Mutating a minibinder against an AIG1-type G domain

The target is an AIG1-type G domain-containing protein from the carp family, Cyprinidae. Its binding site spans strand edges, neighbouring loops and the face of a helix.

Target sequence: MIIVLLGKSVSENSRVGNFILGRAAFDSEAPPDVVERVGGRLKDRHVIIINSPQLLQTNISDHQITQTVRECVSLSDPGPHVIVLLLEHEQCSTEEQERVEKLLDSFSERLFQHTMVLSTQEPTETNDILQEIIQKCSDRHFSLQRSSSPDDLLRAFEDIVKMNDGRHLDVGHFSRSS

Starting binder, a two-helix design of 63 residues: MSPEELEELYRLMRRRSRNFQRIYRRLQRDGELSEEAAEEVRSMLRAMMRFSDYLAERIFFNQ

Folding the sequences together gives this model.
């Protein structure tokens, strides 16, 4: 199972990646412009994590975002089964909304079939922008809390894989000019 | 090959991949790579990452 983590924070992406792998596989102080591919185990499942924490950073141009997504998908060979968007209920400014919408414009509808939203902060209020994104992902949202179980997260991933008939997204489609 | 040697090789491959990506992105940003050269670099990174998958499988599943 190949899982792509897309987010805006090295420390948050690394924490989620380490939770998935059950070990300190990712460095919270790693350079944000590096895509990492790390294999391991989630329960009894073989998983590969593609970590790309720089995607939603406000200091990155739209061209750089699009290029980073394409490179991340290219480095997920043969293709991701699951894409995890790390988004929070709070701190969703107009600028962050615009970046998320541009990211979504870079994805085809096929990518949304593999995508879920993951939040790590407890929500105090609903965010309409976040709810729209979740709806585009077929209401796939996971709230990761200190009490969260790896079994629950694995079940969410397996539901996505099942809904896509065990297929990954074909990375060859994104890397060719045809 | 011992478990310790596998883990050391795996850590080495990850470090090499990170360093190579940082150099590659600098050259790209500075306009020093043709699109053909950039694709060759991406192909090389994919191969390095596929080999690191092989190592990870041996470390975490072949116990």
């Amino acid at each position: 199972m190949i899982i792509v983590l897309l987010g805006k924070s090295v420390s948050e992406n690394s924490r989620v990646g380490n939770f998935i792998l059950g070990r300190a596989a990712f460095d919270s102080e790693a350079p944000p412009d590096v895509v990492e591919r790390v294999g391991g185990r989630l329960k009894d499942r073989h998983v590969i994590i593609i970590n790309s924490p720089q995607l939603l950073q406000t200091n990155i141009s739209d061209h750089q975002i699009t290029q980073t997504v394409r490179e991340c998908v290219s480095l997920s060979d043969p293709g991701p089964h699951v894409i995890v968007l790390l988004l929070e209920h709070e701190q969703c400014s107009t600028e962050e909304q615009e970046r998320v919408e541009k990211l979504l414009d870079s994805f085809s509808e096929r990518l949304f079939q593999h995508t879920m939203v993951l939040s790590t902060q407890e929500p105090t209020e609903t965010n309409d922008i976040l709810q729209e994104i979740i709806q585009k992902c077929s209401d796939r949202h996971f709230s990761l809390q200190r009490s969260s179980s790896p079994d629950d997260l694995l079940r969410a991933f397996e539901d996505i894989v099942k809904m896509n008939d065990g297929r990954h997204l074909d990375v060859g489609h994104f890397s060719r000019s045809s | 090959m011992s478990p310790e040697e596998l883990e050391e090789l795996y850590r080495l491959m990850r470090r090499r991949s990170r360093n190579f990506q940082r150099i590659y992105r600098r050259l790209q940003r500075d306009g020093e790579l043709s699109e053909e050269a950039a694709e060759e670099v991406r192909s090389m990174l994919r191969a390095m990452m596929r080999f690191s998958d092989y190592l990870a499988e041996r470390i975490f599943f072949n116990q």

Every structure and outcome here is computed, and none is measured. Mutations are always in the binder, and each mutant is compared with the parent sequence, the best design so far.

1. What do Arg14→Asn and Phe60→Ile do? Arg14 bonds to target Glu36 and the Ala25 backbone, while Phe60 rests on target Arg23, Gly39 and Gly40. The modelled interface deteriorates sharply, leaving no reliable pose. Losing either the salt bridge or the flat ring could be responsible.

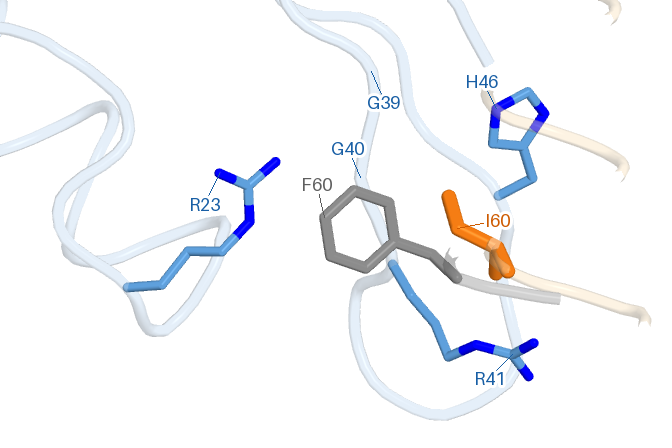
Phe60→Ile beside target Arg23, Gly39 and Gly40, with the old side chain gray, the new one orange and target residues blue. Only one of the repeated predictions is pictured each time, with dashes for its possible hydrogen bonds; the description keeps to bonds found in a majority of the models.

2. How about Arg46→Asn with Asp53→Tyr? Arg46 hydrogen-bonds to target Ser74, and Asp53 pairs with target Arg37. This mutant underperforms in silico and has no dependable placement. Tyrosine cannot replace the acid's charge, which is one possible cause.

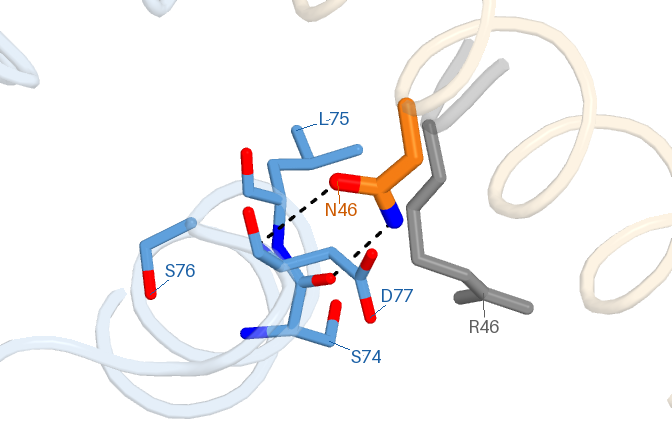
Arg46→Asn near target Ser74, Leu75 and Asp77.

3. Where do Tyr10→Gly, Arg22→Glu and Phe60→Leu lead? Tyr10 bonds to the target's Gly39 backbone, Arg22 lies against target Pro31 and Val34, and Phe60 covers the glycine pair. The set is predicted to be very harmful, and the pose becomes uncertain. Glycine may loosen the first helix, and glutamate may repel nearby target Asp33.

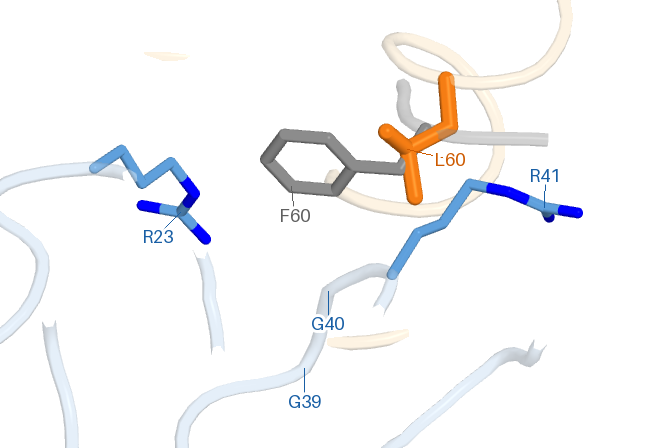
Phe60→Leu with target Arg23, Gly39 and Gly40.

4. Can hydrophobic residues be exchanged, as in Tyr10→Phe, Leu45→Met, Phe60→Met and Phe61→Leu? Tyr10 bonds to target Gly39, Leu45 grazes target Leu75, and the two phenylalanines cover the stretch around target Gly40. The mutant underperforms badly in silico, with no trustworthy pose. Greasy side chains alone may not substitute for flat rings against exposed backbone.

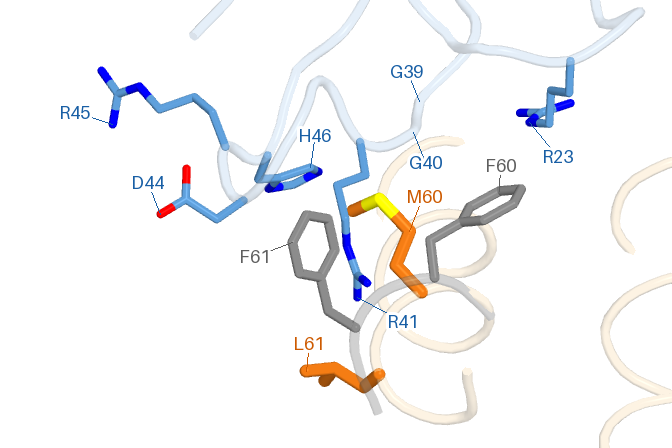
Phe60→Met and Phe61→Leu, laid onto the parent's pose, near target Gly40, Arg41 and His46.

5. What follows from Arg46→Thr and Met49→Tyr? Arg46 bonds to target Ser74, and Met49 contacts target Arg37 and Leu75. The pair is predicted to be harmless but no better, so the parent sequence stays. Thr46 only brushes Ser74, while Tyr49 keeps methionine's partners. New bonds from binder Gln21 and Arg25 to the target helix may offset the losses.

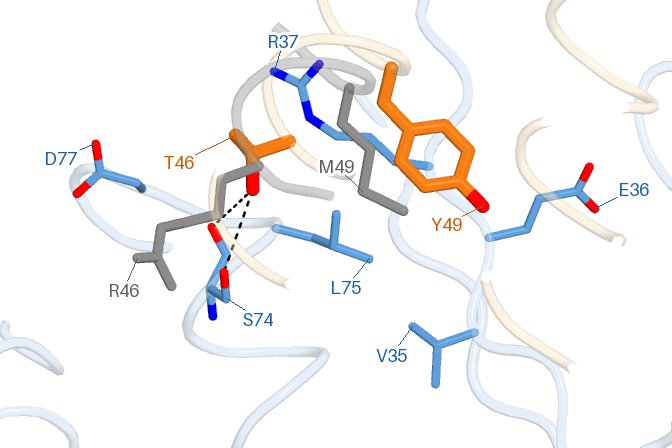
Met49→Tyr and Arg46→Thr by target Arg37, Ser74 and Leu75.

6. Now consider Arg25→Tyr, Met49→Glu, Asp53→Trp and Phe60→Glu: what happens? Arg25 pairs with target Glu71, Met49 and Asp53 meet target Arg37, and Phe60 touches target Arg23. The modelled interface deteriorates severely, and no convincing pose remains. Two salt bridges and a ring go at once, so the blame cannot be assigned.

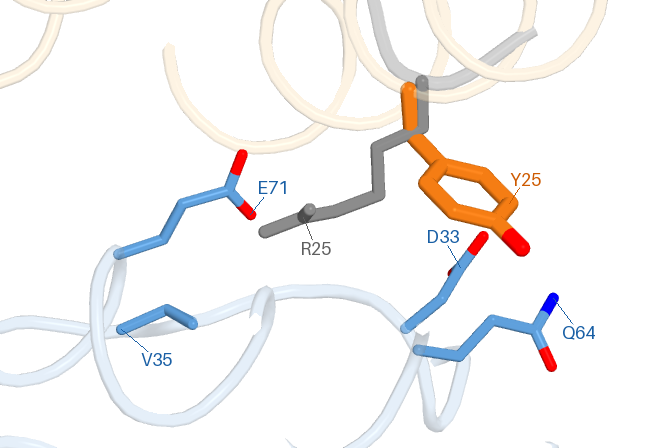
Arg25→Tyr, laid onto the parent's pose, near target Asp33 and Glu71.

7. And Arg42→Phe, Arg50→Lys, Asp53→Pro and Phe61→Tyr? Arg42 skims target Gln67, Arg50 pairs with target Asp77, Asp53 pairs with target Arg37, and Phe61 lies over target Gly40 and Arg41. The combination is predicted to be very harmful, with the binder's placement unresolved. Proline is a natural suspect, since it disrupts helices as well as removing the charge.

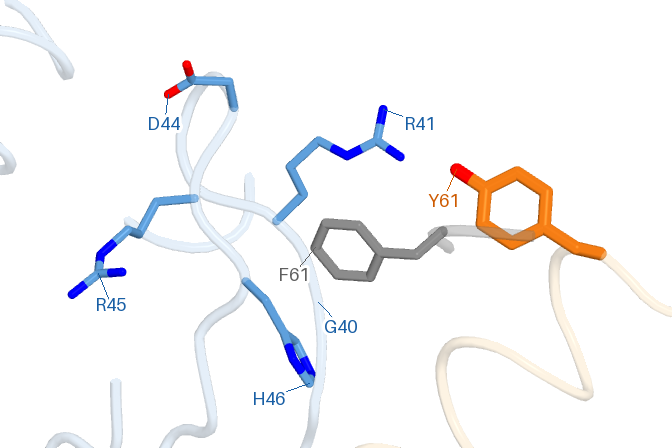
Phe61→Tyr, laid onto the parent's pose, beside target Gly40, Arg41 and His46.

8. What about Phe20→Leu together with Phe61→Tyr? Phe20 has no lasting target contact, while Phe61 touches target Gly40, Arg41, Arg45 and His46. The mutant outperforms in silico and becomes the parent sequence. Tyr61 still covers Gly40 and Arg41, and adds hydrogen bonds to target Arg23 and the Arg41 backbone. Binder Glu57 gains a salt bridge to Arg41 too. The added hydroxyl plausibly helps, though Leu20, still out of contact, could act through the fold.

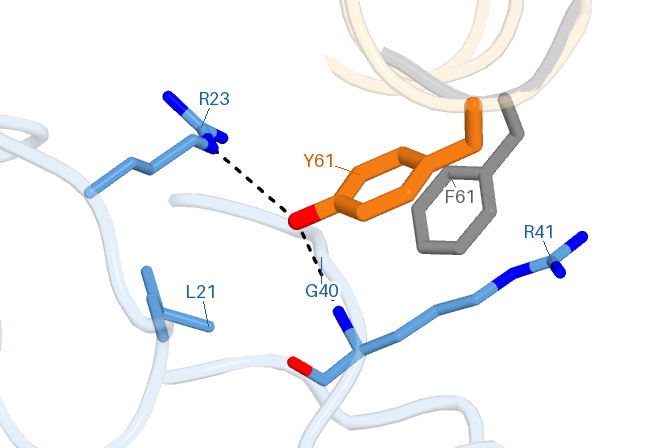
Phe61→Tyr among target Leu21, Arg23, Gly40 and Arg41, with the old binder laid onto the new pose.

9. How do Arg18→Lys, Arg22→Tyr and Phe60→Leu fare? The arginines pair with target Glu36 and Asp33 respectively, and Phe60 leans on target Arg23. The modelled interface deteriorates greatly, with no credible pose. Every mutant so far without a ring at position 60 has fared this way, although always with other mutations present.

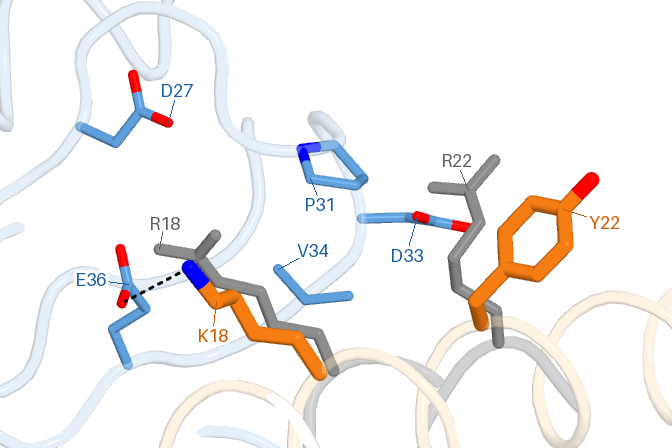
Arg18→Lys and Arg22→Tyr near target Asp33, Val34 and Glu36.

10. What comes of Arg22→Gln, Arg29→Ala and Met49→Ala? Arg22 touches target Pro31, Val34 and Asp33, Arg29 touches target His63, and Met49 touches target Arg37 and Leu75. The trio is predicted to be helpful and is carried forward. Gln22 keeps Pro31 and Val34 without the salt bridge, Ala29 loses contact, and Ala49 retains Arg37. Smaller side chains may let the helices settle differently, but the contacts do not clearly explain the gain.

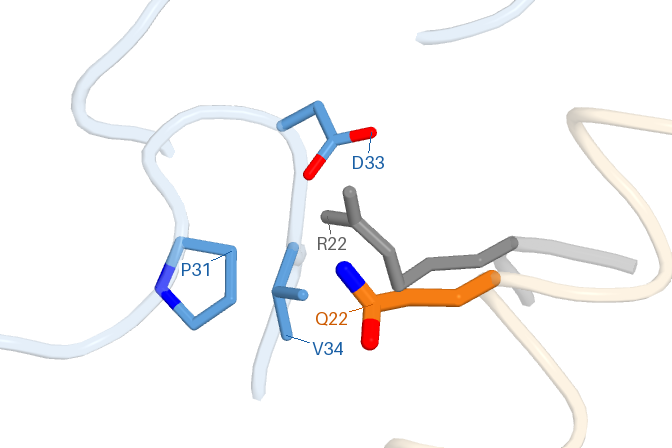
Arg22→Gln against target Pro31, Asp33 and Val34.

11. Where do Ser17→Ala, Glu39→Asp, Arg50→Ile and Phe60→Tyr take us? Ser17 and Glu39 make no steady target contact, Arg50 pairs with target Asp77 but sits near target Arg37, and Phe60 rests on target Arg23. The modelled interface improves, and all four enter the parent sequence. Ile50 just brushes Arg37, Tyr60 stays on Arg23, and binder Tyr24 regains a hydrogen bond to target Glu71. Relief of repulsion at position 50 may contribute, with binder Arg46 now pairing with Asp77.

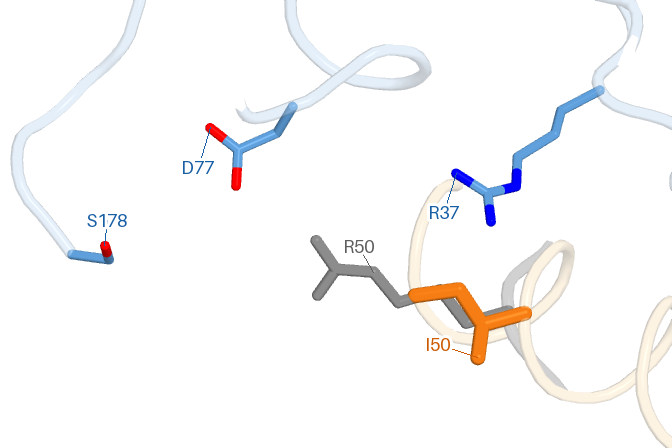
Arg50→Ile near target Arg37 and Asp77.

12. What is the effect of Arg25→Asn and Glu35→Gln? Arg25 engages target Gln67, Thr68 and Glu71, and Glu35 pairs with target Arg70. The mutant underperforms in silico. Asn25 bonds to Gln67 and the target's Asp33 backbone, but Gln35 makes no steady contact. Neutral amides apparently cannot make up for the two salt bridges.

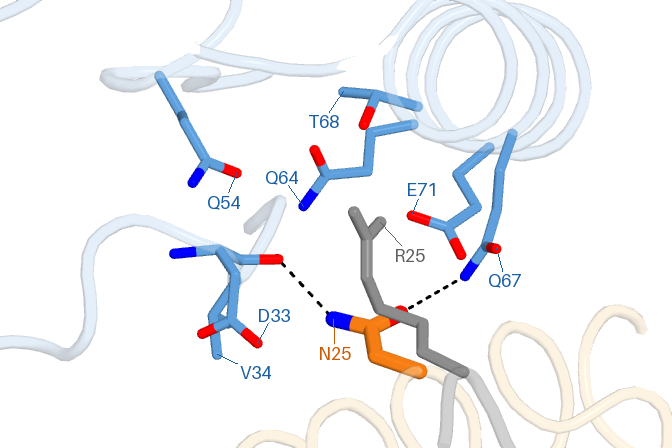
Arg25→Asn with target Asp33, Gln67, Thr68 and Glu71.

13. How does the binder respond to Gln21→Arg, Arg42→Gln and Asp53→His? Gln21 meets target Val34, Val35 and Glu71, Arg42 lies along target Arg70, Glu71 and Ser74, and Asp53 bonds to target Arg37 and Gly39. The result is predicted to be very harmful. Arg21 adds a salt bridge to Glu71, but Gln42 keeps only Ser74, and His53 trades its predecessor's bonds for packing on target Gly39 and Ile48. Those losses probably outweigh the new bridge.

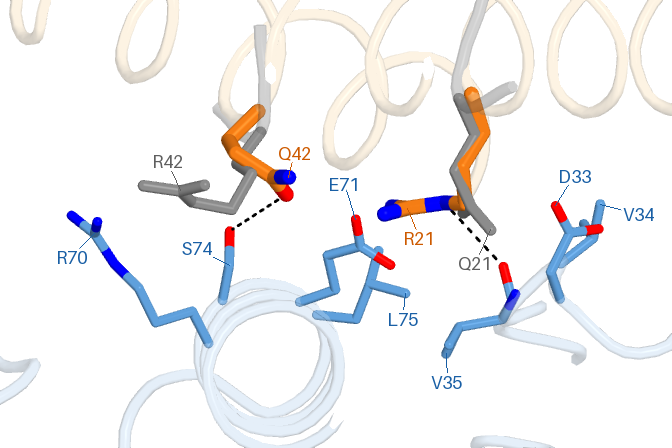
Gln21→Arg and Arg42→Gln near target Val35, Glu71 and Ser74.

14. What if we combine Glu35→Gln, Arg42→Lys, Arg46→Ser and Glu57→Gln? Glu35, Arg46 and Glu57 pair with target Arg70, Asp77 and Arg41 respectively, and Arg42 lines the target helix. The modelled interface deteriorates. Gln57 still hydrogen-bonds to Arg41, but Gln35 and Ser46 lose contact and Lys42 scarcely reaches target Ser74. The second helix seems to miss both charge and reach.

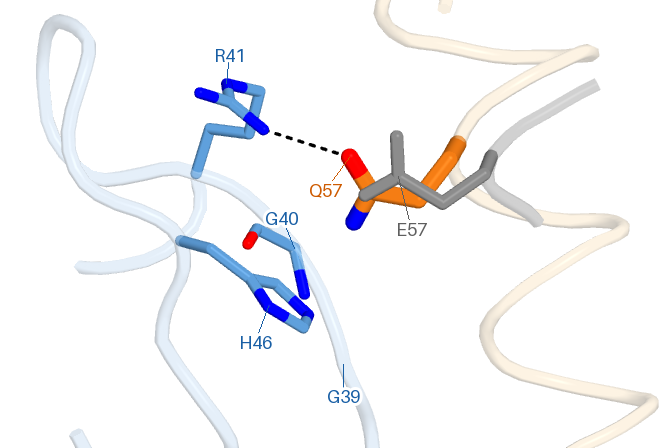
Glu57→Gln beside target Gly40 and Arg41.

15. Does length matter in Glu35→Asp and Arg42→Ala? Glu35 pairs with target Arg70, and Arg42 lies across that residue and target Glu71 and Ser74. The pair is predicted to be harmful. Asp35 keeps the charge yet loses the bridge, presumably falling short. Ala42 removes a like-charge encounter with Arg70, but also nearly all the packing.

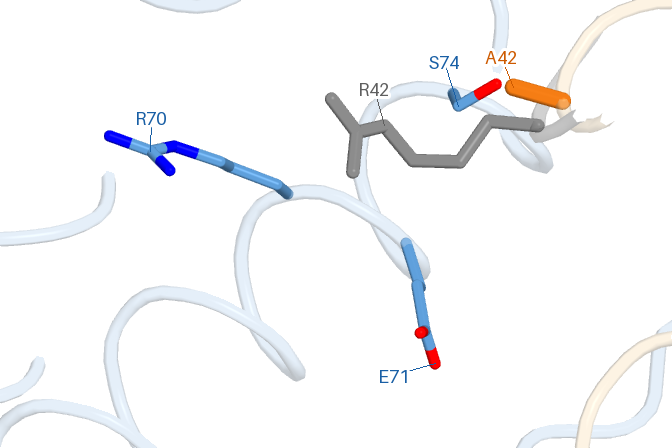
Arg42→Ala facing target Arg70, Glu71 and Ser74.

16. What do Tyr10→Phe, Tyr24→Phe, Arg42→Tyr and Arg46→Gln bring? Tyr10 grazes target Arg23 and Val38, Tyr24 hydrogen-bonds to target Glu71, Arg42 lines the same helix, and Arg46 bonds to target Ser74 and Asp77. In silico, the mutant underperforms by a wide margin. Tyr42 preserves the packing, but Phe10 loses contact, Phe24 cannot bond to Glu71, and Gln46 hardly reaches its partners. The missing polar bonds are the likeliest cause.

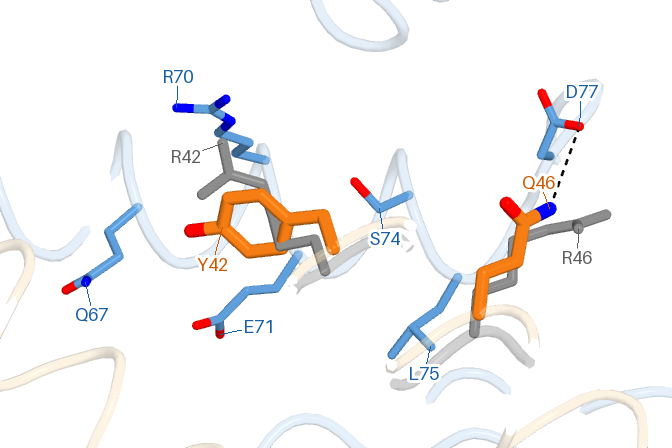
Arg42→Tyr and Arg46→Gln along target Glu71, Ser74 and Asp77.

17. What of Ser2→Thr and Ala56→Gly? Ser2 has no steady target partner, and Ala56 lightly touches target Arg23 and Gly39. The mutations are predicted to be harmless but bring no gain, and are not kept. Neither new residue holds a contact, and there was probably little to lose.

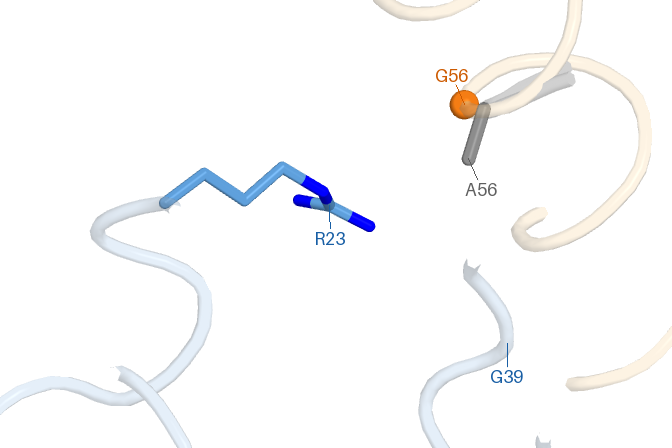
Ala56→Gly near target Arg23 and Gly39.

18. How do Arg14→Ala, Tyr24→Val, Gln28→Val and Leu45→Val turn out? Arg14 bonds to target Ala25 and Glu36, Tyr24 to target Glu71 and Gln28 to target Gln67, while Leu45 grazes target Leu75. The modelled interface deteriorates steeply. Ala14 and Val24 lose contact, Val28 merely rests on Gln67, and Val45 still grazes Leu75. Stripping polar bonds along the first helix probably explains the drop.

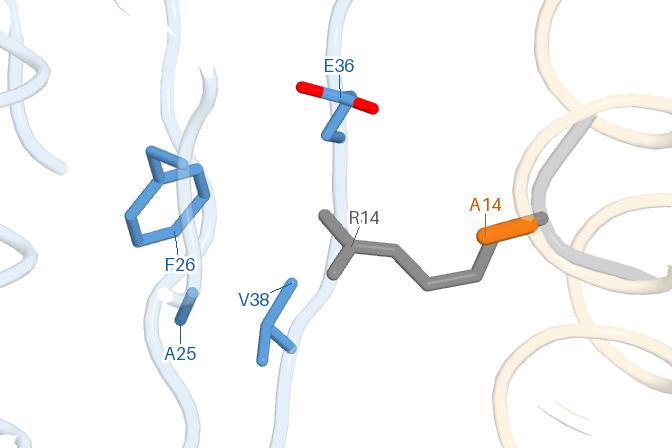
Arg14→Ala near target Ala25, Glu36 and Val38.

The best design is mutant 11, which also carries the mutations of mutants 8 and 10. It far outperforms the starting binder in silico, with a confidently predicted interface.

Final sequence: MSPEELEELYRLMRRRARNLQQIYRRLQADGELSEEAADEVRSMLRAMAIFSDYLAERIYYNQ

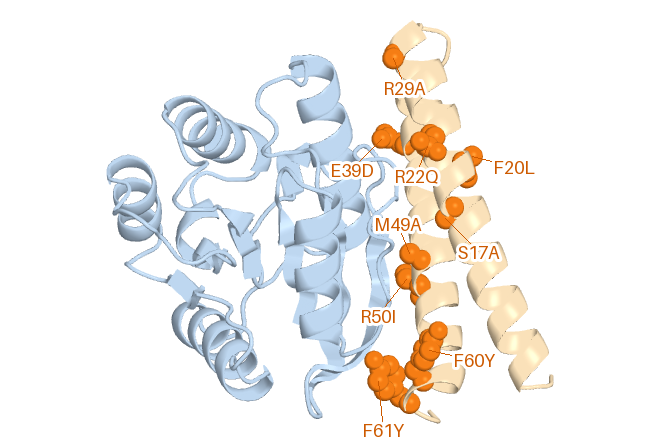
The final complex, with the target pale blue, the binder pale orange and side chains that differ from the start shown as orange spheres.

What, then, does this target want? No mutation was tested alone, so the lessons rest on patterns. On the binder's first helix, the predictions favor arginines at 14 and 18 for target Glu36, and glutamines at 21 and 22 along target Pro31 to Val35. Binder Tyr24, Arg25 and Gln28 supply polar bonds to target Gln67, Thr68 and Glu71.

On the second helix, they favor binder Glu35, Asp53 and Glu57 opposite target Arg70, Arg37 and Arg41, with long arginines at 42 and 46 reaching toward target Ser74 and Asp77. Aromatic rings suit positions 60 and 61, preferably tyrosines, beside target Arg23, Gly40 and Arg41. Position 49 tolerates small or large uncharged residues, and position 50 can do without its positive charge.

The predictions argue against losing the ring at 60, replacing Asp53, shortening side chains that must reach a charged partner, and exchanging polar bonding groups for plain hydrocarbon.